# Side-chain swaps in a minibinder against a bacterial GAF domain-containing protein

The target is a bacterial GAF domain-containing protein.

Target sequence: MFTAQDDLKLALRGLLDQEYDVTANSANFGSLLYHSLPDLNWVGFYWLQDNELVLGAFQGKPACVRIPLGRGVCGTAAATQEPQIVADVHAFPGHIACDADSRSELVLPVIVNNSLLGVLDLDSPIANRFDSQTVTLVSDLLSIWCAHQYANI

Starting minibinder sequence: SPDMRELRREAARRIAQARRETLPGDLRHLERIYNEFERAARSGDNKRAKLLFADLVVDSLEALRRGRAYRARLQQ

Structure prediction before any mutation:
């Protein structure tokens, strides 16, 4: 029997099938996450351009367009190339408050062939929203997305 | 890529669960999505069917959460 997580993976694969446009595929992935996981107020990508992250496809309120590498949760994820799981953004040193409603944040670096391409960012208005089960699910979905999106590179 | 037989099987399982566990208004909405999904799948419109499958998954997850919350309150 498929779990809810297996159904989300199947849905993502279906949305991606026969499509390779990065804007379309990142937009649909962000939309799937935003609408399937409860208590999210923002989901989106930032793409690395030179020494900064530039806003990509997203769901939620308008956001910061550019984030310097090493700054904020997204910039820290990009600089360290490690997931950032922040239980309370108000306690994160150097937090960039793009949305005042955000309380917790998950940022995953998008790494393909050992190269950082950007980050996937999820925000919640609830503190401590991103438990290990959620982090694992989002990480697995991102892996599926990257494998499809960059299969031809 | 997922084959349409797998999607049809999983859509059928998901609507069956919704029939047991979701509130009537939510169920009516999910039944409309499921019927559109089956119509697209039967006609070979696989791209539309895959989009409707994603809609079914997303909306049923929320509907199941509402149904569980409602039943939990009745037990309080």
């Amino acid at each position: 029997m498929f779990t809810a997580q297996d159904d989300l993976k199947l849905a993502l694969r279906g949305l991606l099938d026969q499509e390779y446009d990065v804007t379309a595929n990142s937009a649909n992935f962000g939309s799937l996450l935003y609408h399937s996981l409860p208590d999210l107020n923002w989901v989106g990508f930032y793409w690395l351009q030179d020494n900064e992250l530039v806003l990509g496809a997203f769901q939620g309120k308008p956001a910061c367009v550019r984030i310097p590498l090493g700054r904020g949760v997204c910039g820290t994820a990009a600089a360290t190339q490690e997931p950032q799981i922040v239980a309370d953004v108000h306690a994160f040193p150097g937090h960039i408050a793009c949305d005042a409603d955000s309380r917790s944040e998950l940022v995953l670096p998008v790494i393909v062939n050992n190269s950082l391409l950007g980050v996937l960012d999820l925000d919640s208005p609830i503190a401590n929203r991103f438990d290990s089960q959620t982090v694992t699910l989002v990480s697995d979905l991102l892996s599926i997305w990257c494998a499809h999106q960059y299969a031809n590179i | 890529s997922p084959d349409m037989r797998e999607l049809r099987r999983e859509a059928a399982r998901r609507i069956a669960q919704a029939r047991r566990e979701t509130l009537p208004g939510d169920l009516r909405h999910l039944e409309r999505i499921y019927n559109e999904f089956e119509r697209a799948a039967r006609s070979g419109d696989n791209k539309r069917a895959k989009l409707l499958f994603a809609d079914l998954v997303v909306d049923s997850l929320e509907a199941l959460r509402r149904g569980r919350a409602y039943r939990a309150r009745l037990q309080q």

Every structure described here, and every gain, loss or lack of change in binding, is a computational estimate rather than a measurement.

## F53M

The swap F53M sharply decreases predicted affinity relative to the starting binder, which serves as the template until a candidate outperforms it. In binder helix 3, F53 rests against the target's L10 and A11. With methionine, the complex cannot be modelled reliably. A flexible chain, though hydrophobic, may be a poor substitute for a broad, rigid ring.

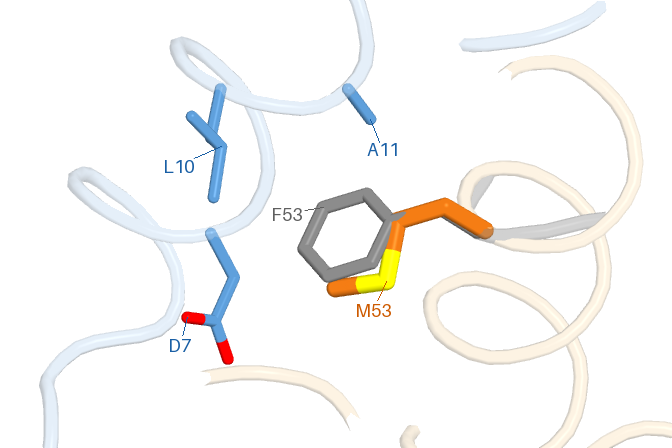
F53M near target D7, L10 and A11, with the old side chain in gray, the new one in orange and target residues in blue. In every panel, a dashed line is a polar contact in that particular model; the text goes by what most predictions agree on, which may be fewer bonds.

## D55Q

D55Q leaves predicted affinity essentially unchanged. Neither aspartate nor glutamine at this helix 3 position keeps in contact with the target, which probably explains why removing the charge matters so little. The template retains D55.

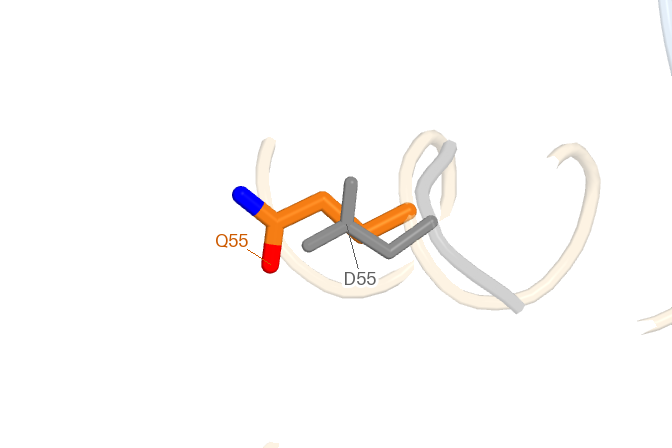
D55Q, with no target residue near enough to be drawn.

## R65Y

The R65Y candidate underperforms in silico. R65, in binder helix 3, lies against the target's loop residue P38, whereas tyrosine finds no lasting partner. Binder L61 gains a contact with target S36, but this apparently does not compensate. Arginine's long, flexible chain may reach the loop more easily than a stiff ring.

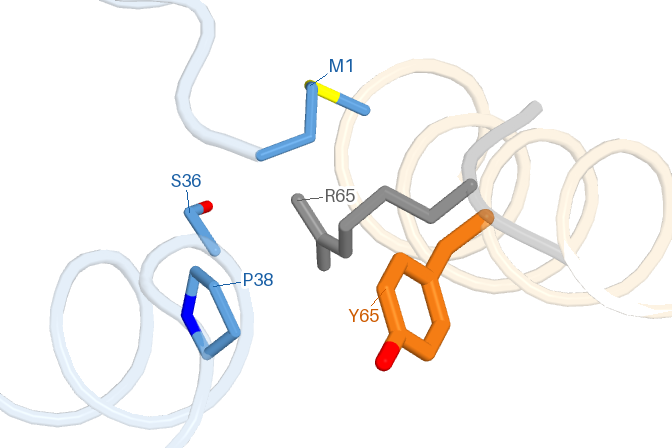
R65Y with target M1, S36 and P38.

## F53E

F53E is predicted to destabilize the complex severely. The helix 3 ring that covers target L10 and A11 is gone, and no dependable binding arrangement emerges. Placing a carboxylate on this nonpolar patch, near the target's acidic D7, is likely to be costly.

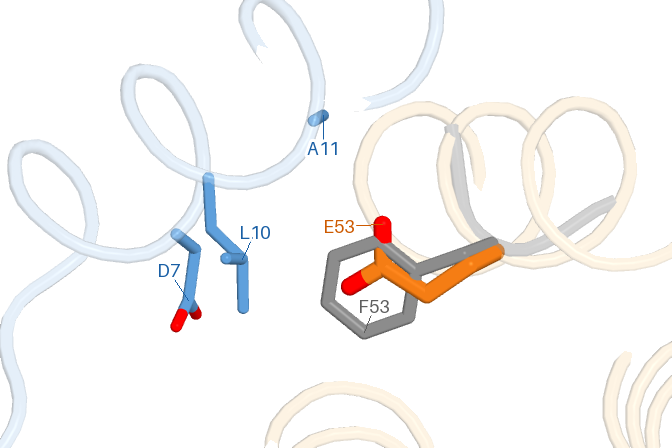
F53E beside target D7, L10 and A11.

## K50I/A54I

The K50I/A54I candidate is expected to be a much weaker binder. In the template's helix 3, K50 touches target G14 and forms a salt bridge with target D17, while A54 sits against target L15. With both isoleucines, the binder's placement becomes uncertain. Losing the charge pair or crowding the alanine's site could each contribute, but the paired swaps do not separate these effects.

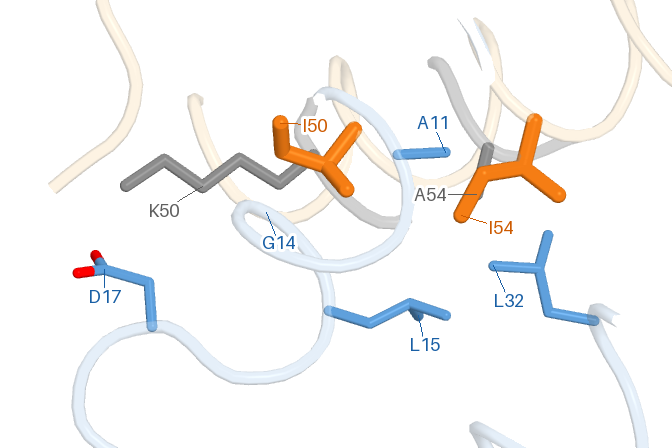
K50I/A54I with target A11, G14, L15, D17 and L32.

## P2V/R13S

P2V/R13S is predicted to boost binding, and this candidate becomes the template. In the binder's N-terminal loop, P2 contacts target L10, R13 and G14, while valine lies against target R13 and D17. Binder K50 also settles against D17, although binder S1 loses its hydrogen bond to that residue.

In helix 1, the binder's R13 grazes target F2, and the serine replacing it grazes target M1. The rearrangement around D17 may account for the gain, but neither swap can be credited alone.

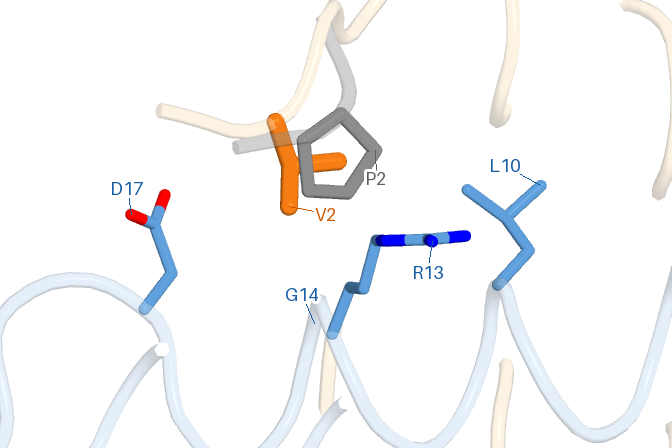
P2V with target L10, R13, G14 and D17.

## S1K/F53W

With S1K/F53W, predicted affinity decreases greatly. Serine and lysine at the binder's N-terminus both only brush target D17. In helix 3, tryptophan keeps the contacts with target L10 and A11 and adds D7, yet binder V2 parts from target D17 and binder E6 from target L10. The larger ring may disturb the neighboring fit, although a cost from S1K cannot be excluded.

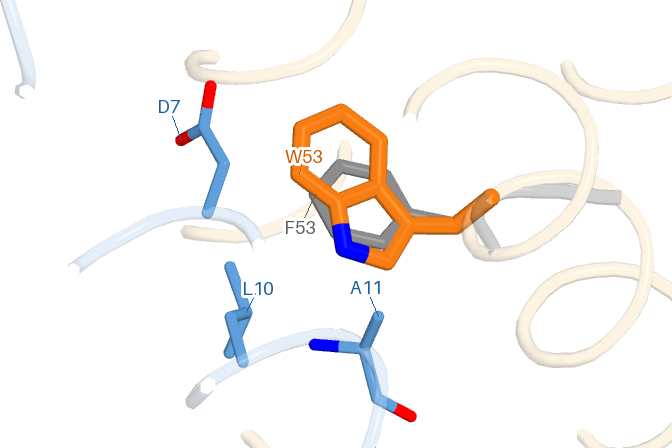
F53W beside target D7, L10 and A11.

## V2N

V2N is predicted to diminish binding substantially. Valine in the binder's loop leans on target R13 and D17, but asparagine holds no persistent contact. Binder E6 also loses touch with target F2, and binder K50 fits less closely against D17. A compact nonpolar group probably helps seat this loop against the carbon portions of the charged target side chains, whereas an amide favors water.

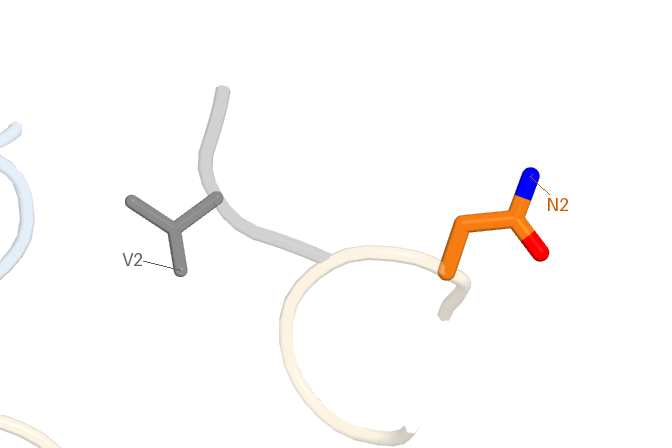
V2N, with the old binder overlaid on the new pose and no target residue close enough to draw.

## R65E

The R65E candidate is expected to bind more weakly than the template. Like tyrosine, glutamate gives up the contact between this helix 3 position and target P38. Since both a neutral and an acidic replacement fall short, losing arginine's reach or positive charge is a likelier shared cause than repulsion.

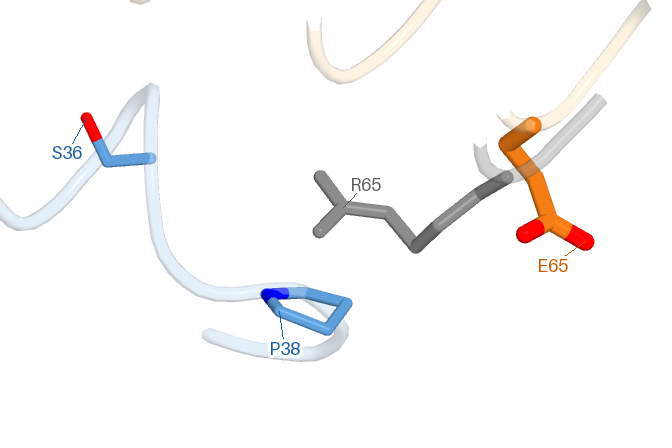
R65E near target S36 and P38.

## E62Q

E62Q increases predicted affinity and is carried into the template. Glutamate at this helix 3 position has no stable partner on the target, while glutamine forms a hydrogen bond to the backbone of target H35. An amide can donate a hydrogen bond, which a carboxylate cannot, and it is also easier to withdraw from water. Either property could underlie the gain.

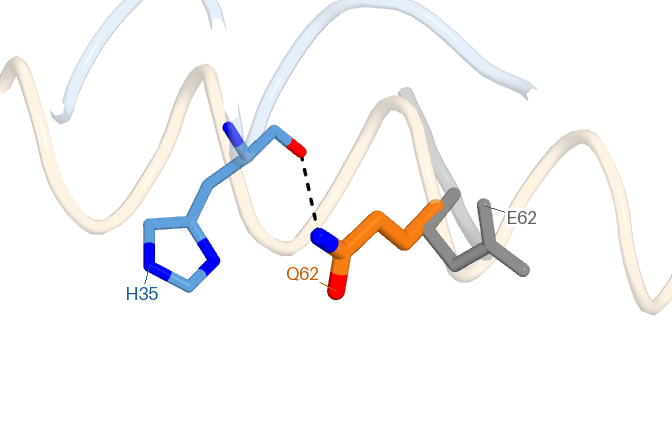
E62Q beside target H35.

## K50L

K50L is predicted to destabilize the complex. Leucine preserves the helix 3 contacts with target G14 and D17, but it cannot form lysine's salt bridge to D17. Because the packing survives, the comparison suggests that the positive charge itself is useful here.

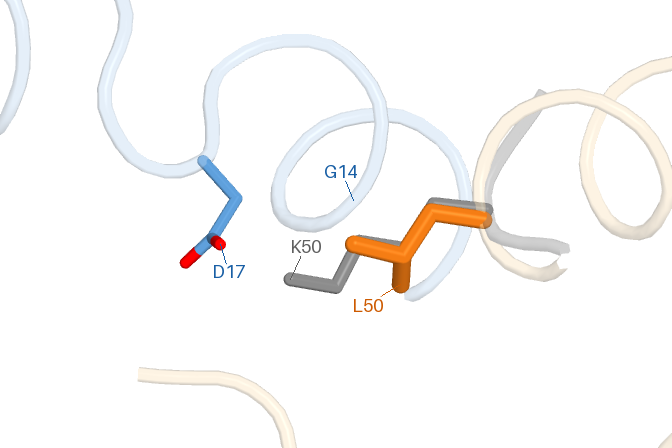
K50L with target G14 and D17.

## V2E

In silico, V2E underperforms the template. The loop position loses its hold on target R13 and D17, and binder K50 again sits less snugly against D17. Glutamate could in principle pair with the target's R13, but no such salt bridge appears. As with asparagine, a polar group seems less suited to this site than valine.

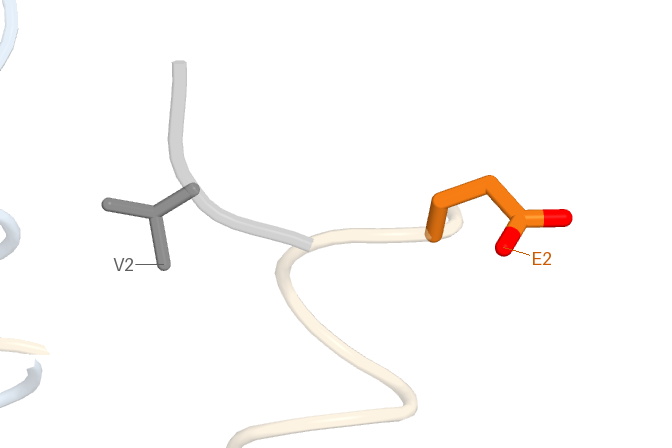
V2E, with the old binder superimposed on the new pose and no target residue near enough to show.

## E10H

E10H is predicted to stabilize the complex greatly, making this candidate the new template. In binder helix 1, E10 contacts target F2 and L10 but holds its negative charge close to target D7. Histidine keeps both contacts and forms a hydrogen bond to D7, and binder F53 now reaches D7 as well. The large gain plausibly comes from turning a repulsion into an attraction without sacrificing packing.

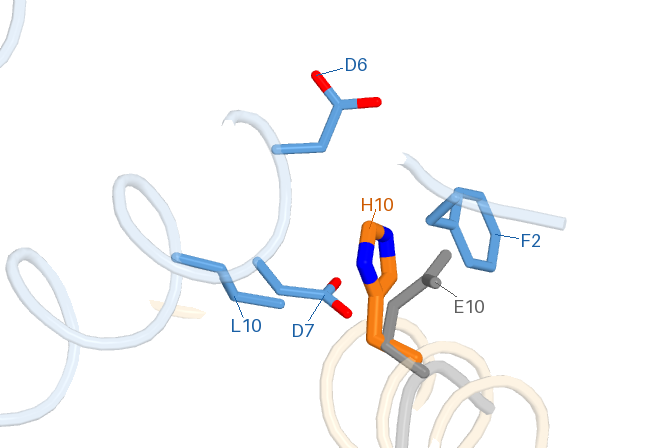
E10H among target F2, D6, D7 and L10.

## R9E

The R9E candidate performs on a par with the template in silico and is not adopted. Arginine in helix 1 lies against target F2, which glutamate only skims. Meanwhile, binder E6 gains a salt bridge with target R13, so the loss and the gain may offset each other.

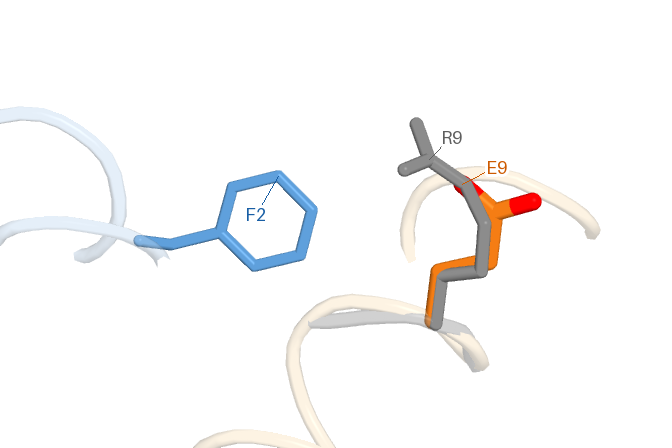
R9E beside target F2.

## F53I

Predicted affinity decreases steeply with F53I. Phenylalanine spans target D7, L10 and A11, whereas isoleucine maintains none of these contacts from helix 3. New contacts from binder H10 to target D6 and binder V57 to target A11 do not rescue the candidate. Together with methionine, this result suggests that the site needs the ring's shape and reach as well as hydrophobicity.

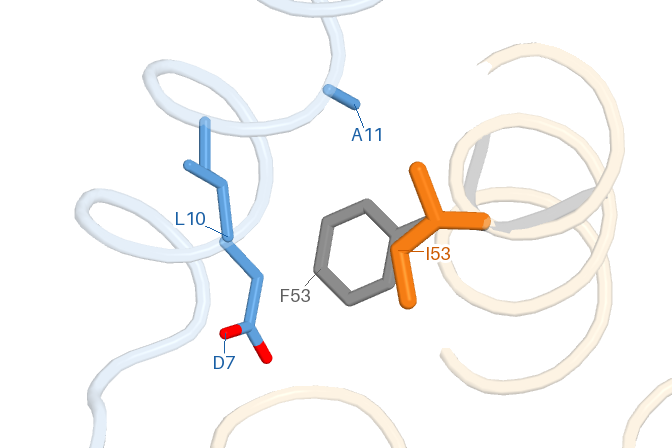
F53I with target D7, L10 and A11.

## Q62I

Q62I has no appreciable effect on predicted binding, and the template keeps glutamine. Isoleucine loses the hydrogen bond from helix 3 to the backbone of target H35 and makes only glancing contact with that residue. The earlier benefit of E62Q may therefore owe more to removing the negative charge than to adding the bond.

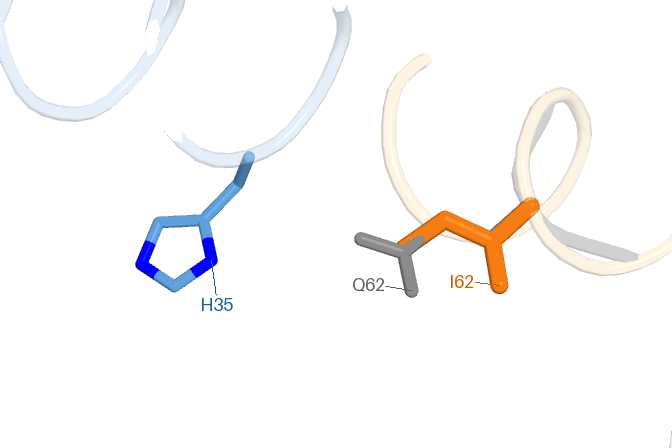
Q62I near target H35.

## L61Y

L61Y is predicted to diminish binding. Leucine in binder helix 3 nestles against target A4 and L8. Tyrosine still touches A4, forms a hydrogen bond to its backbone and reaches target S36, but it leaves L8. The nonpolar fit between the two leucines appears to be worth more than the added interactions.

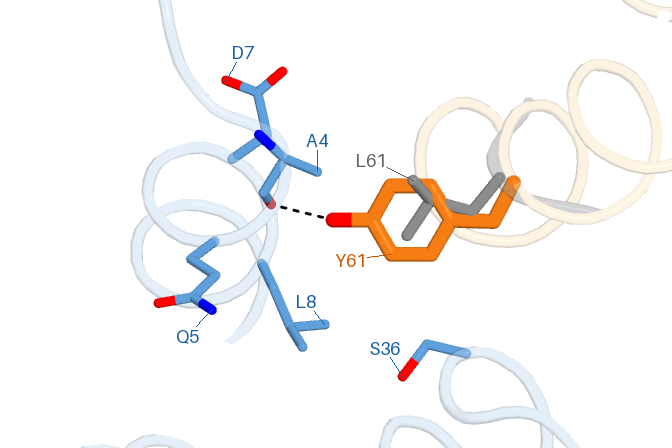
L61Y among target A4, Q5, D7, L8 and S36.

## Q17I

The Q17I candidate is expected to bind about as well as the template, which stays unchanged. Isoleucine in helix 1 turns glutamine's faint touch on target M1 into a fuller contact. M1 lies in a terminal loop that may be too mobile to reward extra packing.

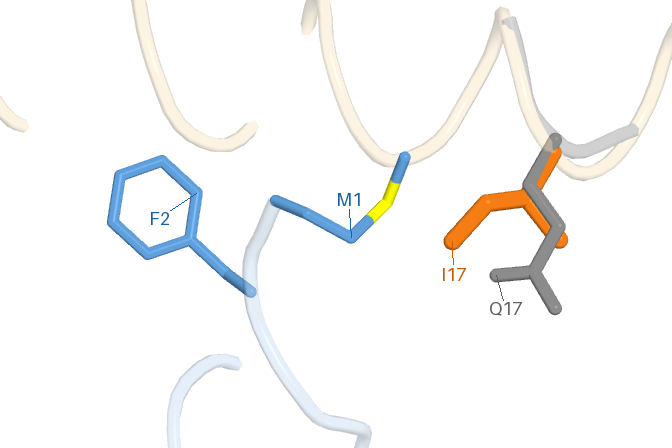
Q17I with target M1 and F2.

## Q17T

Predicted affinity holds roughly steady with Q17T, and the swap is not kept. Threonine, like glutamine, scarcely meets target M1, and binder L61 loses its contact with target A4 at no evident cost. This helix 1 position seems to be a tolerant edge of the interface.

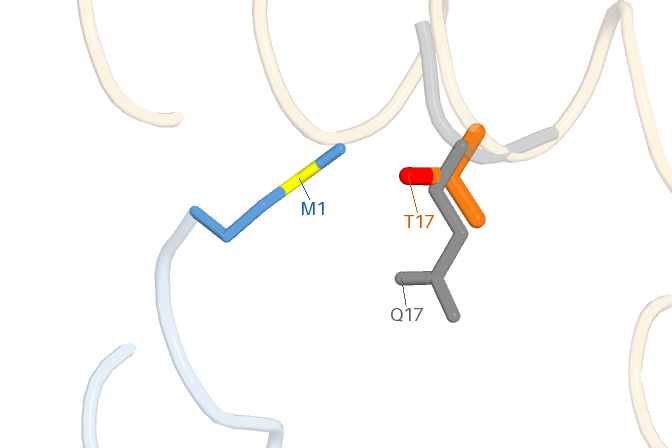
Q17T beside target M1.

## P2V/E10H/R13S/E62Q

The best candidate overall carries P2V/E10H/R13S/E62Q. It is expected to be a much stronger binder than the starting design, and its interface is modelled with confidence.

Final minibinder sequence: SVDMRELRRHAASRIAQARRETLPGDLRHLERIYNEFERAARSGDNKRAKLLFADLVVDSLQALRRGRAYRARLQQ

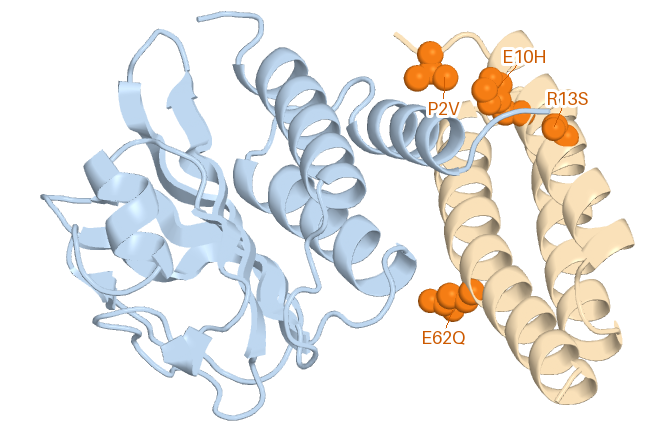
The final complex, with the target in pale blue, the binder in pale orange and side chains that differ from the start as orange spheres.

## What this target wants from a binder

The predictions favor a closely fitted nonpolar face on binder helix 3. F53 covers target D7, L10 and A11, and every candidate that replaces it fares far worse. Leucine is preferred to tyrosine at binder position 61, against target A4 and L8. Binder A54, V57 and V58 extend this face to target L15, L8 and H35, respectively, although their individual preferences are untested.

Around this core, the predictions favor partners for the target's acidic residues. Target D7 takes a hydrogen bond from binder H10 and a salt bridge from binder R14, while target D17 pairs with the positive charge of binder K50. At the edges, the binder does best with a small nonpolar valine at position 2, an uncharged residue such as glutamine or isoleucine at 62, and arginine at 65, which in the final complex meets target P38 and forms a hydrogen bond to the backbone of target S36.

The computed results argue against glutamate at binder positions 10 and 62, polar replacements for V2, and giving up K50, F53 or R65. The swaps tried at binder positions 9, 17 and 55 make little difference. An added contact or hydrogen bond does not by itself raise predicted affinity, especially when it displaces existing nonpolar packing.